# Side-chain edits in a minibinder against a DUF488 domain-containing protein

The starting design was a 63-residue minibinder with three helices, each of which lay against the target, a DUF488 domain-containing protein.

Target sequence: MTEKPTTVAFKRVYDEPAESDGRRVLVERLWPRGLSKERAHIDLWLKEVAPSHELRTWFGHDPEKWEEFRRRYEAELASGEARKAFSTLRDLARQGPLTLVFAARDDQHTNAVVLRDLLSRDDLSSRNE

Starting binder sequence: SEELKKSVENYYNEHIKSQKLNDEQYDELIAQLEKEGSQKEDEDDIEFYKLLVEYVEEKQAQQ

Here is the predicted structure of the unmutated complex.
């Protein structure tokens, strides 16, 4: 029996929080300027899941580098502190609605997209781990 | 401006100081902040990150 997929969403951290967001996790290495803790409703700042400084600098938000960025970022998430942080996200996604919040203007070429896609793949495999 | 300098101090105190970074981690943070500032278009944002880098460099030197 296939369980219903848990909703994993992403939105810019500057967009208005909503109760339907569920658990709100900031997946940026730097705290966004102008964002107060009281208004952001961030449940967890998980900076260890963000891309490495080297990868982020190389990517430079260049859409032409997107497919290679995805590949390298997925590789980073396979080991070390990034793997542990991703495991935390997976656990949260199994507990209820999860929204990954990010600061970048481009909501199609951001690390949150990669994370959401990876979390969705795990869920579709019907594994409880 | 004085409001901007206060904003920088508040950001440091709330989001950086508690991390208790070593020198290597400070160097990495400074590089990240410089990159973040270079991507801003708003003059207030640009000045904020410039001042923040200077402030963080001072704190690193004091430890």
């Amino acid at each position: 029996m296939t369980e219903k997929p848990t909703t994993v969403a992403f939105k810019r951290v500057y967009d208005e929080p909503a109760e339907s967001d569920g658990r709100r996790v900031l997946v940026e290495r730097l705290w966004p300027r102008g964002l107060s803790k009281e208004r952001a409703h961030i449940d967890l700042w998980l900076k260890e899941v963000a891309p490495s400084h080297e990868l982020r600098t190389w990517f430079g938000h260049d859409p032409e580098k997107w497919e290679e960025f995805r590949r390298r970022y997925e590789a980073e998430l396979a080991s070390g502190e990034a793997r542990k942080a991703f495991s935390t996200l997976r656990d949260l996604a199994r507990q209820g609605p999860l929204t990954l919040v990010f600061a970048a203007r481009d909501d199609q070429h951001t690390n949150a997209v990669v994370l959401r896609d990876l979390l969705s793949r795990d869920d579709l495999s019907s594994r409880n781990e | 401006s004085e409001e901007l300098k206060k904003s920088v101090e508040n950001y440091y105190n709330e989001h950086i100081k508690s991390q208790k970074l070593n020198d290597e981690q400070y160097d990495e943070l400074i590089a990240q902040l410089e990159k973040e500032g270079s991507q801003k278009e708003d003059e207030d944002d640009i000045e904020f990150y410039k001042l923040l880098v200077e402030y963080v460099e001072e704190k690193q030197a004091q430890q």

All structures and outcomes here came from computation, and none was measured in an assay.

On binder helix 1, Tyr11 and His15 rested against target Trp31, with Tyr11 hydrogen bonding to its backbone and His15 also reaching target Lys37. On helix 2, Gln32, Leu33 and Glu36 gathered around target Leu30. Gln32 also touched target Arg29 and His53, while Glu36 formed a salt bridge with target Arg56. Helix 3 held target Arg33 through salt bridges from Asp44 and Asp45 and contact with Phe48.

## His15Ile

The first design put isoleucine in place of binder His15, the helix 1 residue lying against target Trp31 and Lys37. Predicted binding was far weaker than for the start. No reliable pose emerged, so the reason is an inference: a branched aliphatic side chain may fit poorly where a flat, polar ring met the tryptophan.

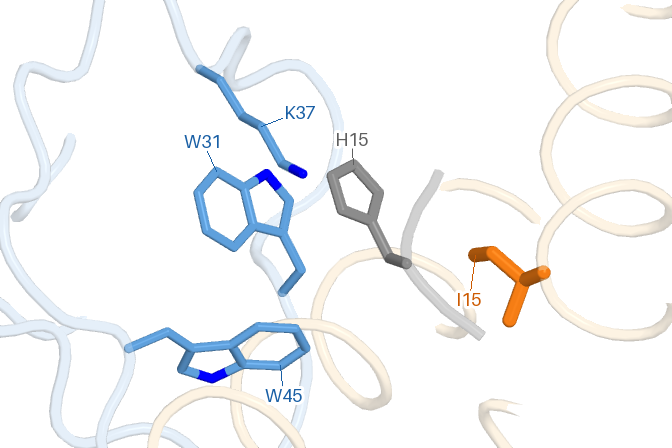
His15Ile laid onto the earlier design's pose, with the old side chain in gray, the new one in orange and target Trp31, Lys37 and Trp45 in blue. In every panel, a dashed line is a polar contact in that particular model; the description keeps to bonds found in a majority of the models.

## Phe48Gly

Binder Phe48, which leaned on target Arg33 from helix 3, became glycine. This weakened predicted binding greatly, and the binder could not be placed with confidence. Glycine removes the surface the arginine lay against and also tends to loosen helices, so either effect could have contributed.

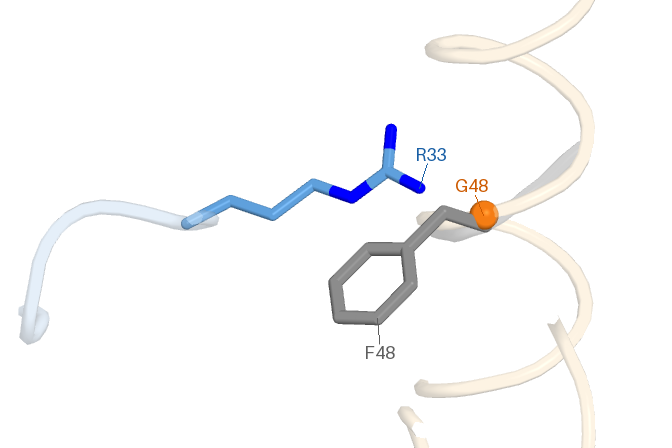
Phe48Gly laid onto the earlier design's pose, beside target Arg33.

## His15Phe

Phenylalanine was tried next at binder position 15, where histidine contacted target Trp31 and Lys37. The design was predicted to bind much more weakly than the start and had no dependable pose. An aromatic ring alone was apparently insufficient. Taken with the isoleucine result, this suggests that histidine's compact shape or its ring nitrogens mattered.

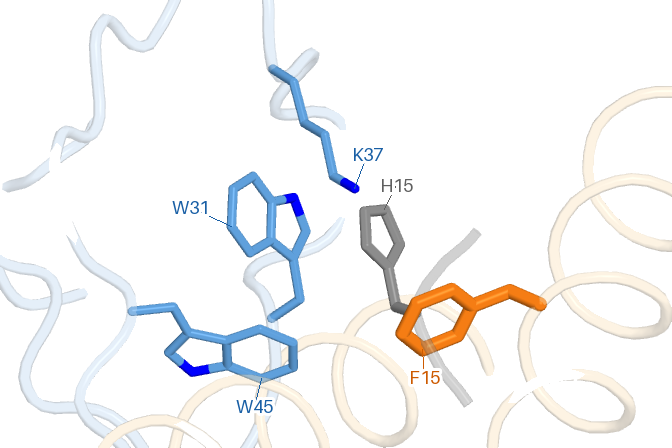
His15Phe laid onto the earlier design's pose, with target Trp31, Lys37 and Trp45.

## Glu41Gln

Glu41, in a binder loop that only grazed target Arg105, was changed to glutamine. Predicted binding became stronger, and this was now the best design so far. Gln41 made no persistent contact with the target, so the contacts do not explain the gain. Removing a charge from a very acidic stretch of the binder may have eased internal repulsion.

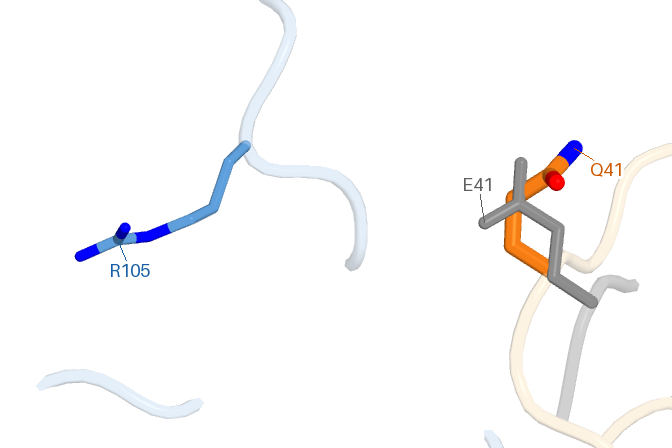
Glu41Gln shown with target Arg105.

## Gln19Glu

With Gln41 carried forward, binder Gln19 on helix 1 became glutamate. The glutamine had lightly touched target Trp45 and Lys47. Against the best design so far, predicted binding was far weaker, and the complex had no trustworthy arrangement. The nearby lysine might have seemed a good partner for an acid, but perhaps a neutral amide was easier to accommodate beside the tryptophan.

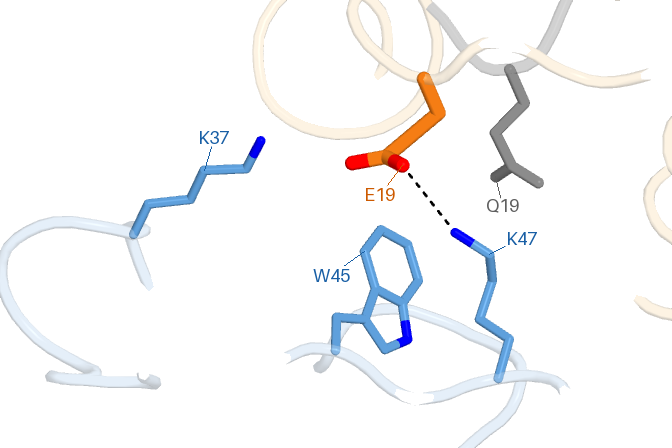
Gln19Glu shown with target Lys37, Trp45 and Lys47.

## Asp44Gln

Glutamine replaced binder Asp44 on helix 3, which in the best design so far only brushed target Arg33. The result was much weaker predicted binding, without a convincing pose. The aspartate's charge may have attracted the arginine even without close contact. Aspartate can also stabilize the first turn of a helix.

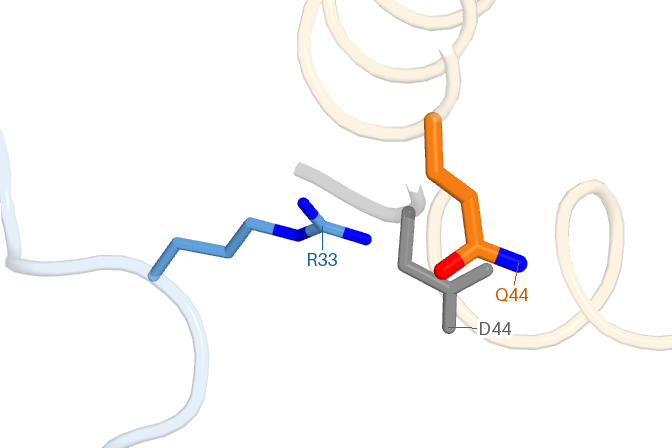
Asp44Gln next to target Arg33.

## His15Ile again

Isoleucine was tried at binder position 15 once more, now with Gln41 present. Here His15 hydrogen bonded to target Trp31 as well as lying against it and target Lys37. Predicted binding was again far weaker, with the binder's placement uncertain. An isoleucine side chain cannot make that hydrogen bond, nor can phenylalanine, which supports the idea that this site favored a polar ring.

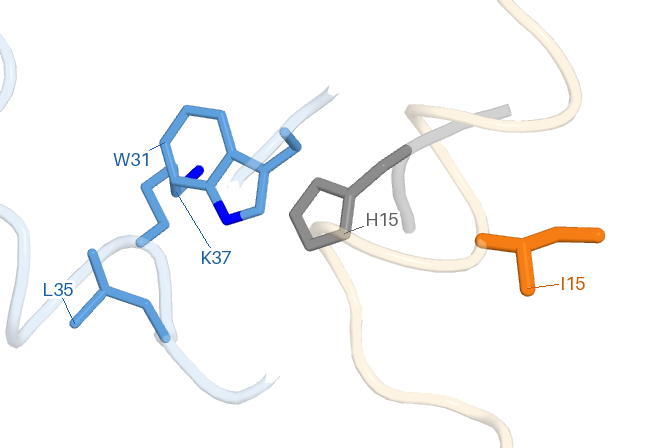
His15Ile shown with target Trp31, Leu35 and Lys37.

## Leu29Ala

Binder Leu29 on helix 2, in marginal contact with target Leu30, was trimmed to alanine. The design came out far weaker in predicted binding and lacked a reliable pose. So light a contact hardly accounts for the loss. The leucine may instead have helped hold the binder's helices together, positioning the neighbours that met the target.

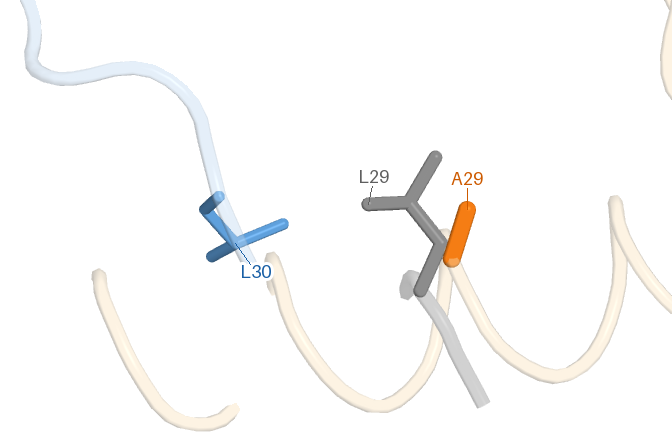
Leu29Ala beside target Leu30.

## Asp44Leu

This design exchanged binder Asp44, with its glancing contact to target Arg33, for leucine. Predicted binding weakened sharply, and no pose could be trusted. Polar glutamine and nonpolar leucine had now fared alike, pointing to something both lack, most plausibly the negative charge near the arginine.

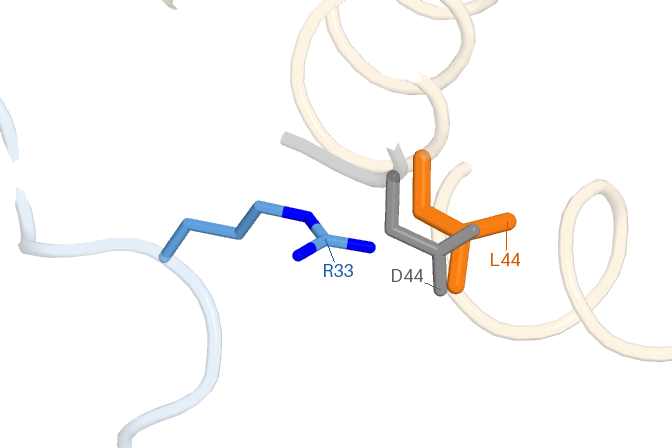
Asp44Leu shown with target Arg33.

## Phe48Trp

Binder Phe48, lying against target Arg33, was enlarged to tryptophan. Binding was predicted to be far weaker, and the binder found no well-defined position. Tryptophan often stacks well with arginine, but its larger ring may not have fitted here. Since glycine had also done badly, the position seemed sensitive to size in both directions.

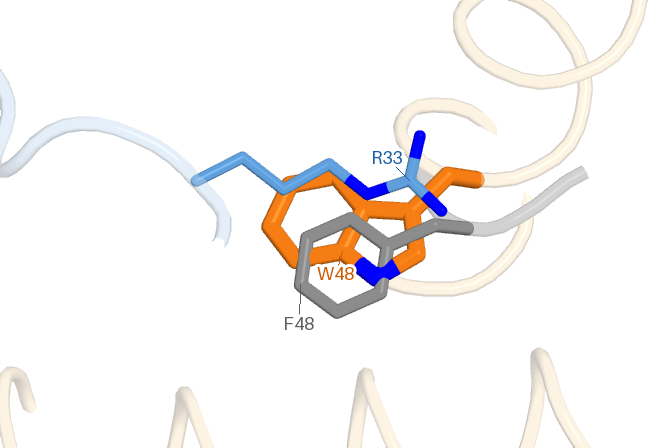
Phe48Trp beside target Arg33.

## Asp45Glu

Binder Asp45, a salt-bridge partner of target Arg33 on helix 3, was lengthened to glutamate. Although the charge was kept, predicted binding was much weaker, with no dependable pose to inspect. The extra methylene may have put the carboxylate in the wrong place, suggesting that geometry mattered along with charge.

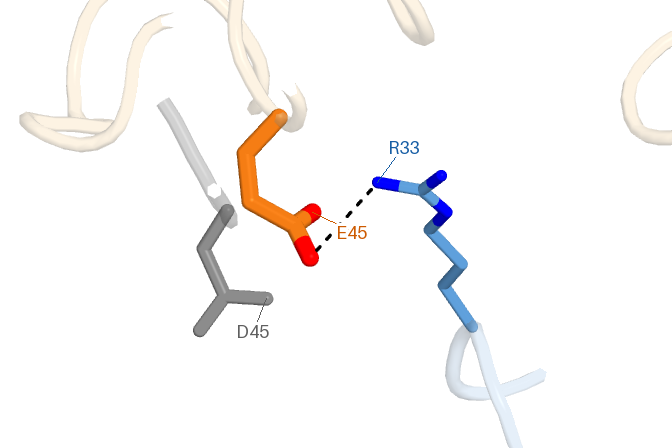
Asp45Glu next to target Arg33.

## Lys35Leu

On helix 2, leucine replaced binder Lys35, which had only skimmed target Thr57. Predicted binding was far stronger, making this the best design so far, with Leu35 and Gln41 both carried forward.

The leucine settled against His53, Arg56 and Thr57 on a target helix. Binder Gln39 gained contact with target His61, while binder Gln32 lost its contact with target His53. Leucine probably supplied a compact nonpolar surface for this patch, and removing a positive charge beside target Arg56 may also have helped.

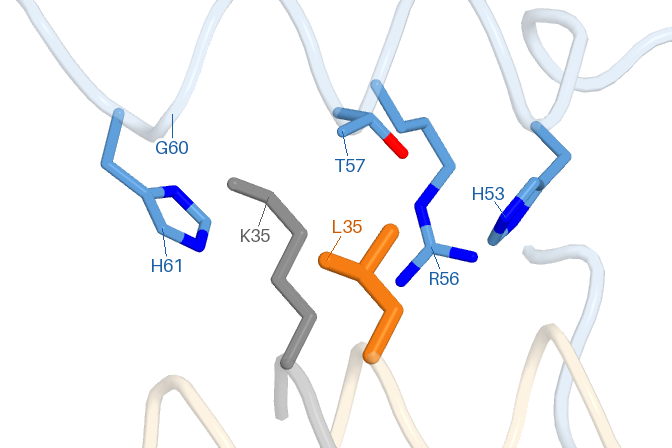
Lys35Leu shown with target His53, Arg56, Thr57, Gly60 and His61.

## Glu36Ile

The neighbouring binder residue, Glu36, became isoleucine. The glutamate had lain against target Leu30 and formed a salt bridge with target Arg56. Compared with the Leu35 design, predicted binding was far weaker, and the pose was unresolved. Isoleucine could in principle pack against a leucine, but it cannot pair with the arginine, which was the likely cost.

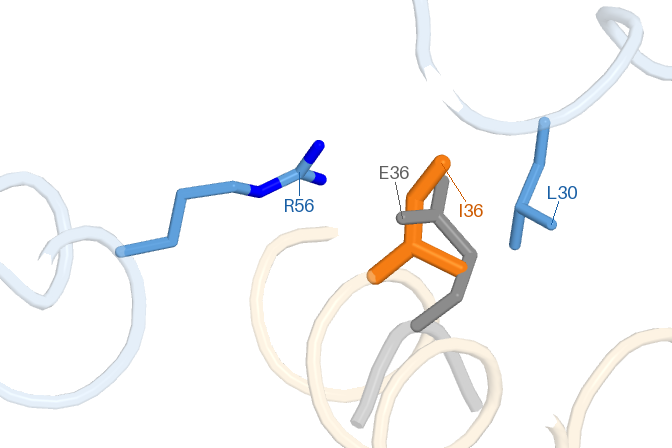
Glu36Ile shown with target Leu30 and Arg56.

## Asp45Trp

Tryptophan took the place of binder Asp45, which was still salt-bridged to target Arg33. Predicted binding was weaker, and the edit was dropped. Trp45 lay against the arginine, and binder Gln32 regained contact with target His53, but this packing apparently did not repay the loss of a well-placed carboxylate. The loss was milder than with glutamate, though that edit had been made without Leu35, so the two are not directly comparable.

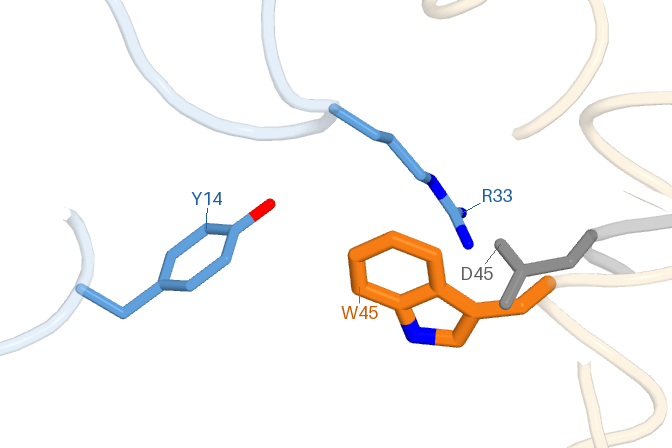
Asp45Trp shown with target Tyr14 and Arg33.

## Leu21Ala

Leu21, a binder loop residue with no consistent target contact, was shortened to alanine. The design was predicted to bind more weakly than the best so far. Ala21 made no consistent contact either, so the interface offers no explanation. The leucine may have helped anchor the loop between helices 1 and 2.

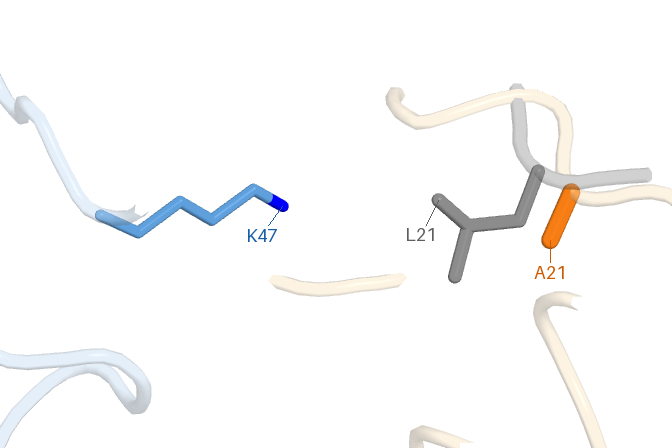
Leu21Ala shown with target Lys47.

## Ser7Glu

Binder Ser7 on helix 1, which just reached target Arg33, was changed to glutamate. Predicted binding grew stronger, and the edit joined Leu35 and Gln41 in the best design so far. Glu7 formed a salt bridge with the arginine. Its length and charge probably let helix 1 share in holding a residue already engaged by helix 3.

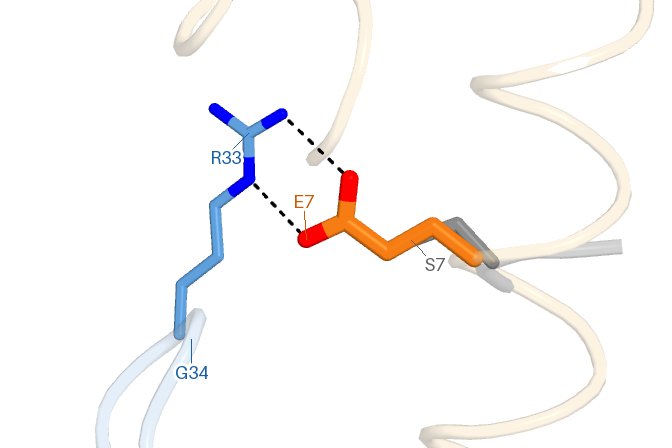
Ser7Glu shown with target Arg33 and Gly34.

## Phe48Gln

Glutamine was substituted for binder Phe48, whose ring still rested against target Arg33. Predicted binding was far weaker than for the Glu7 design.

Gln48 touched the arginine and hydrogen bonded to it. Binder Tyr49 gained a hydrogen bond to the same residue, binder Tyr11 came against it, and binder Gln32 met target His53 again. However, binder Glu7 and Asp44 both lost their salt bridges to Arg33. Together with the glycine and tryptophan results, this suggests that a phenyl ring held the arginine where the acids could reach it.

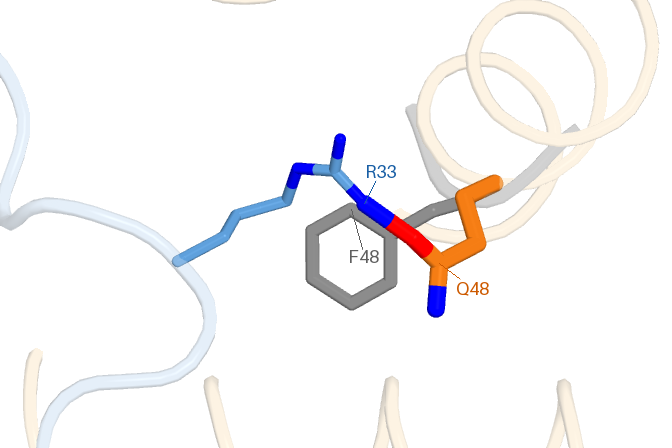
Phe48Gln beside target Arg33.

## The final design

The best design overall was Ser7Glu/Lys35Leu/Glu41Gln, with far stronger predicted binding than the start and a confidently modelled interface.

Final binder sequence: SEELKKEVENYYNEHIKSQKLNDEQYDELIAQLELEGSQKQDEDDIEFYKLLVEYVEEKQAQQ

Alongside the contacts made by Glu7 and Leu35, it had hydrogen bonds from binder His15 to target Trp31, from binder Gln19 to target Lys47, from binder Gln39 to target His61, and from the backbone of binder Glu14 to target Lys37.

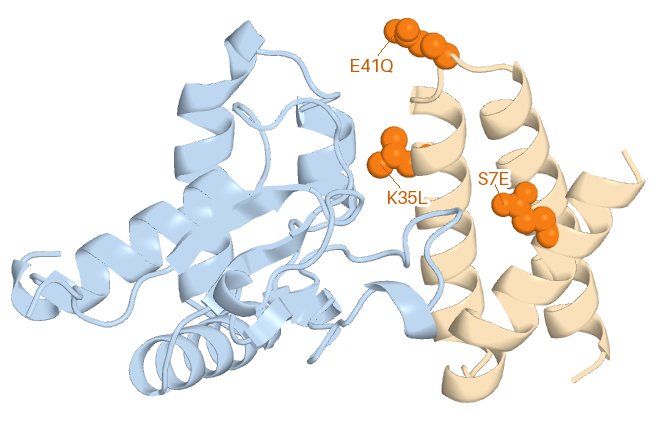
The whole final complex, with the target in pale blue, the binder in pale orange and the side chains of Ser7Glu/Lys35Leu/Glu41Gln as orange spheres.

## What this target wants from a binder

The predictions favored surrounding target Arg33 with acids and a ring of suitable size: glutamate at binder position 7, aspartates at 44 and 45, and phenylalanine at 48. At target Trp31 and Lys37 they favored histidine at binder position 15 over either nonpolar replacement. Along helix 2 they favored leucine at 35, against target His53, Arg56 and Thr57, next to glutamate at 36 to pair with Arg56. Binder Tyr11, on target Trp31, and binder Gln32 and Leu33, on target Leu30, also carried the interface but were never varied.

The predictions argued against removing the acids at binder positions 36, 44 and 45, lengthening Asp45, replacing Phe48 with a tiny, bulkier or polar residue, and putting an acid at 19. They also favored glutamine over glutamate at 41 and leucine over alanine at 21 and 29, even though these binder residues had little or no contact with the target.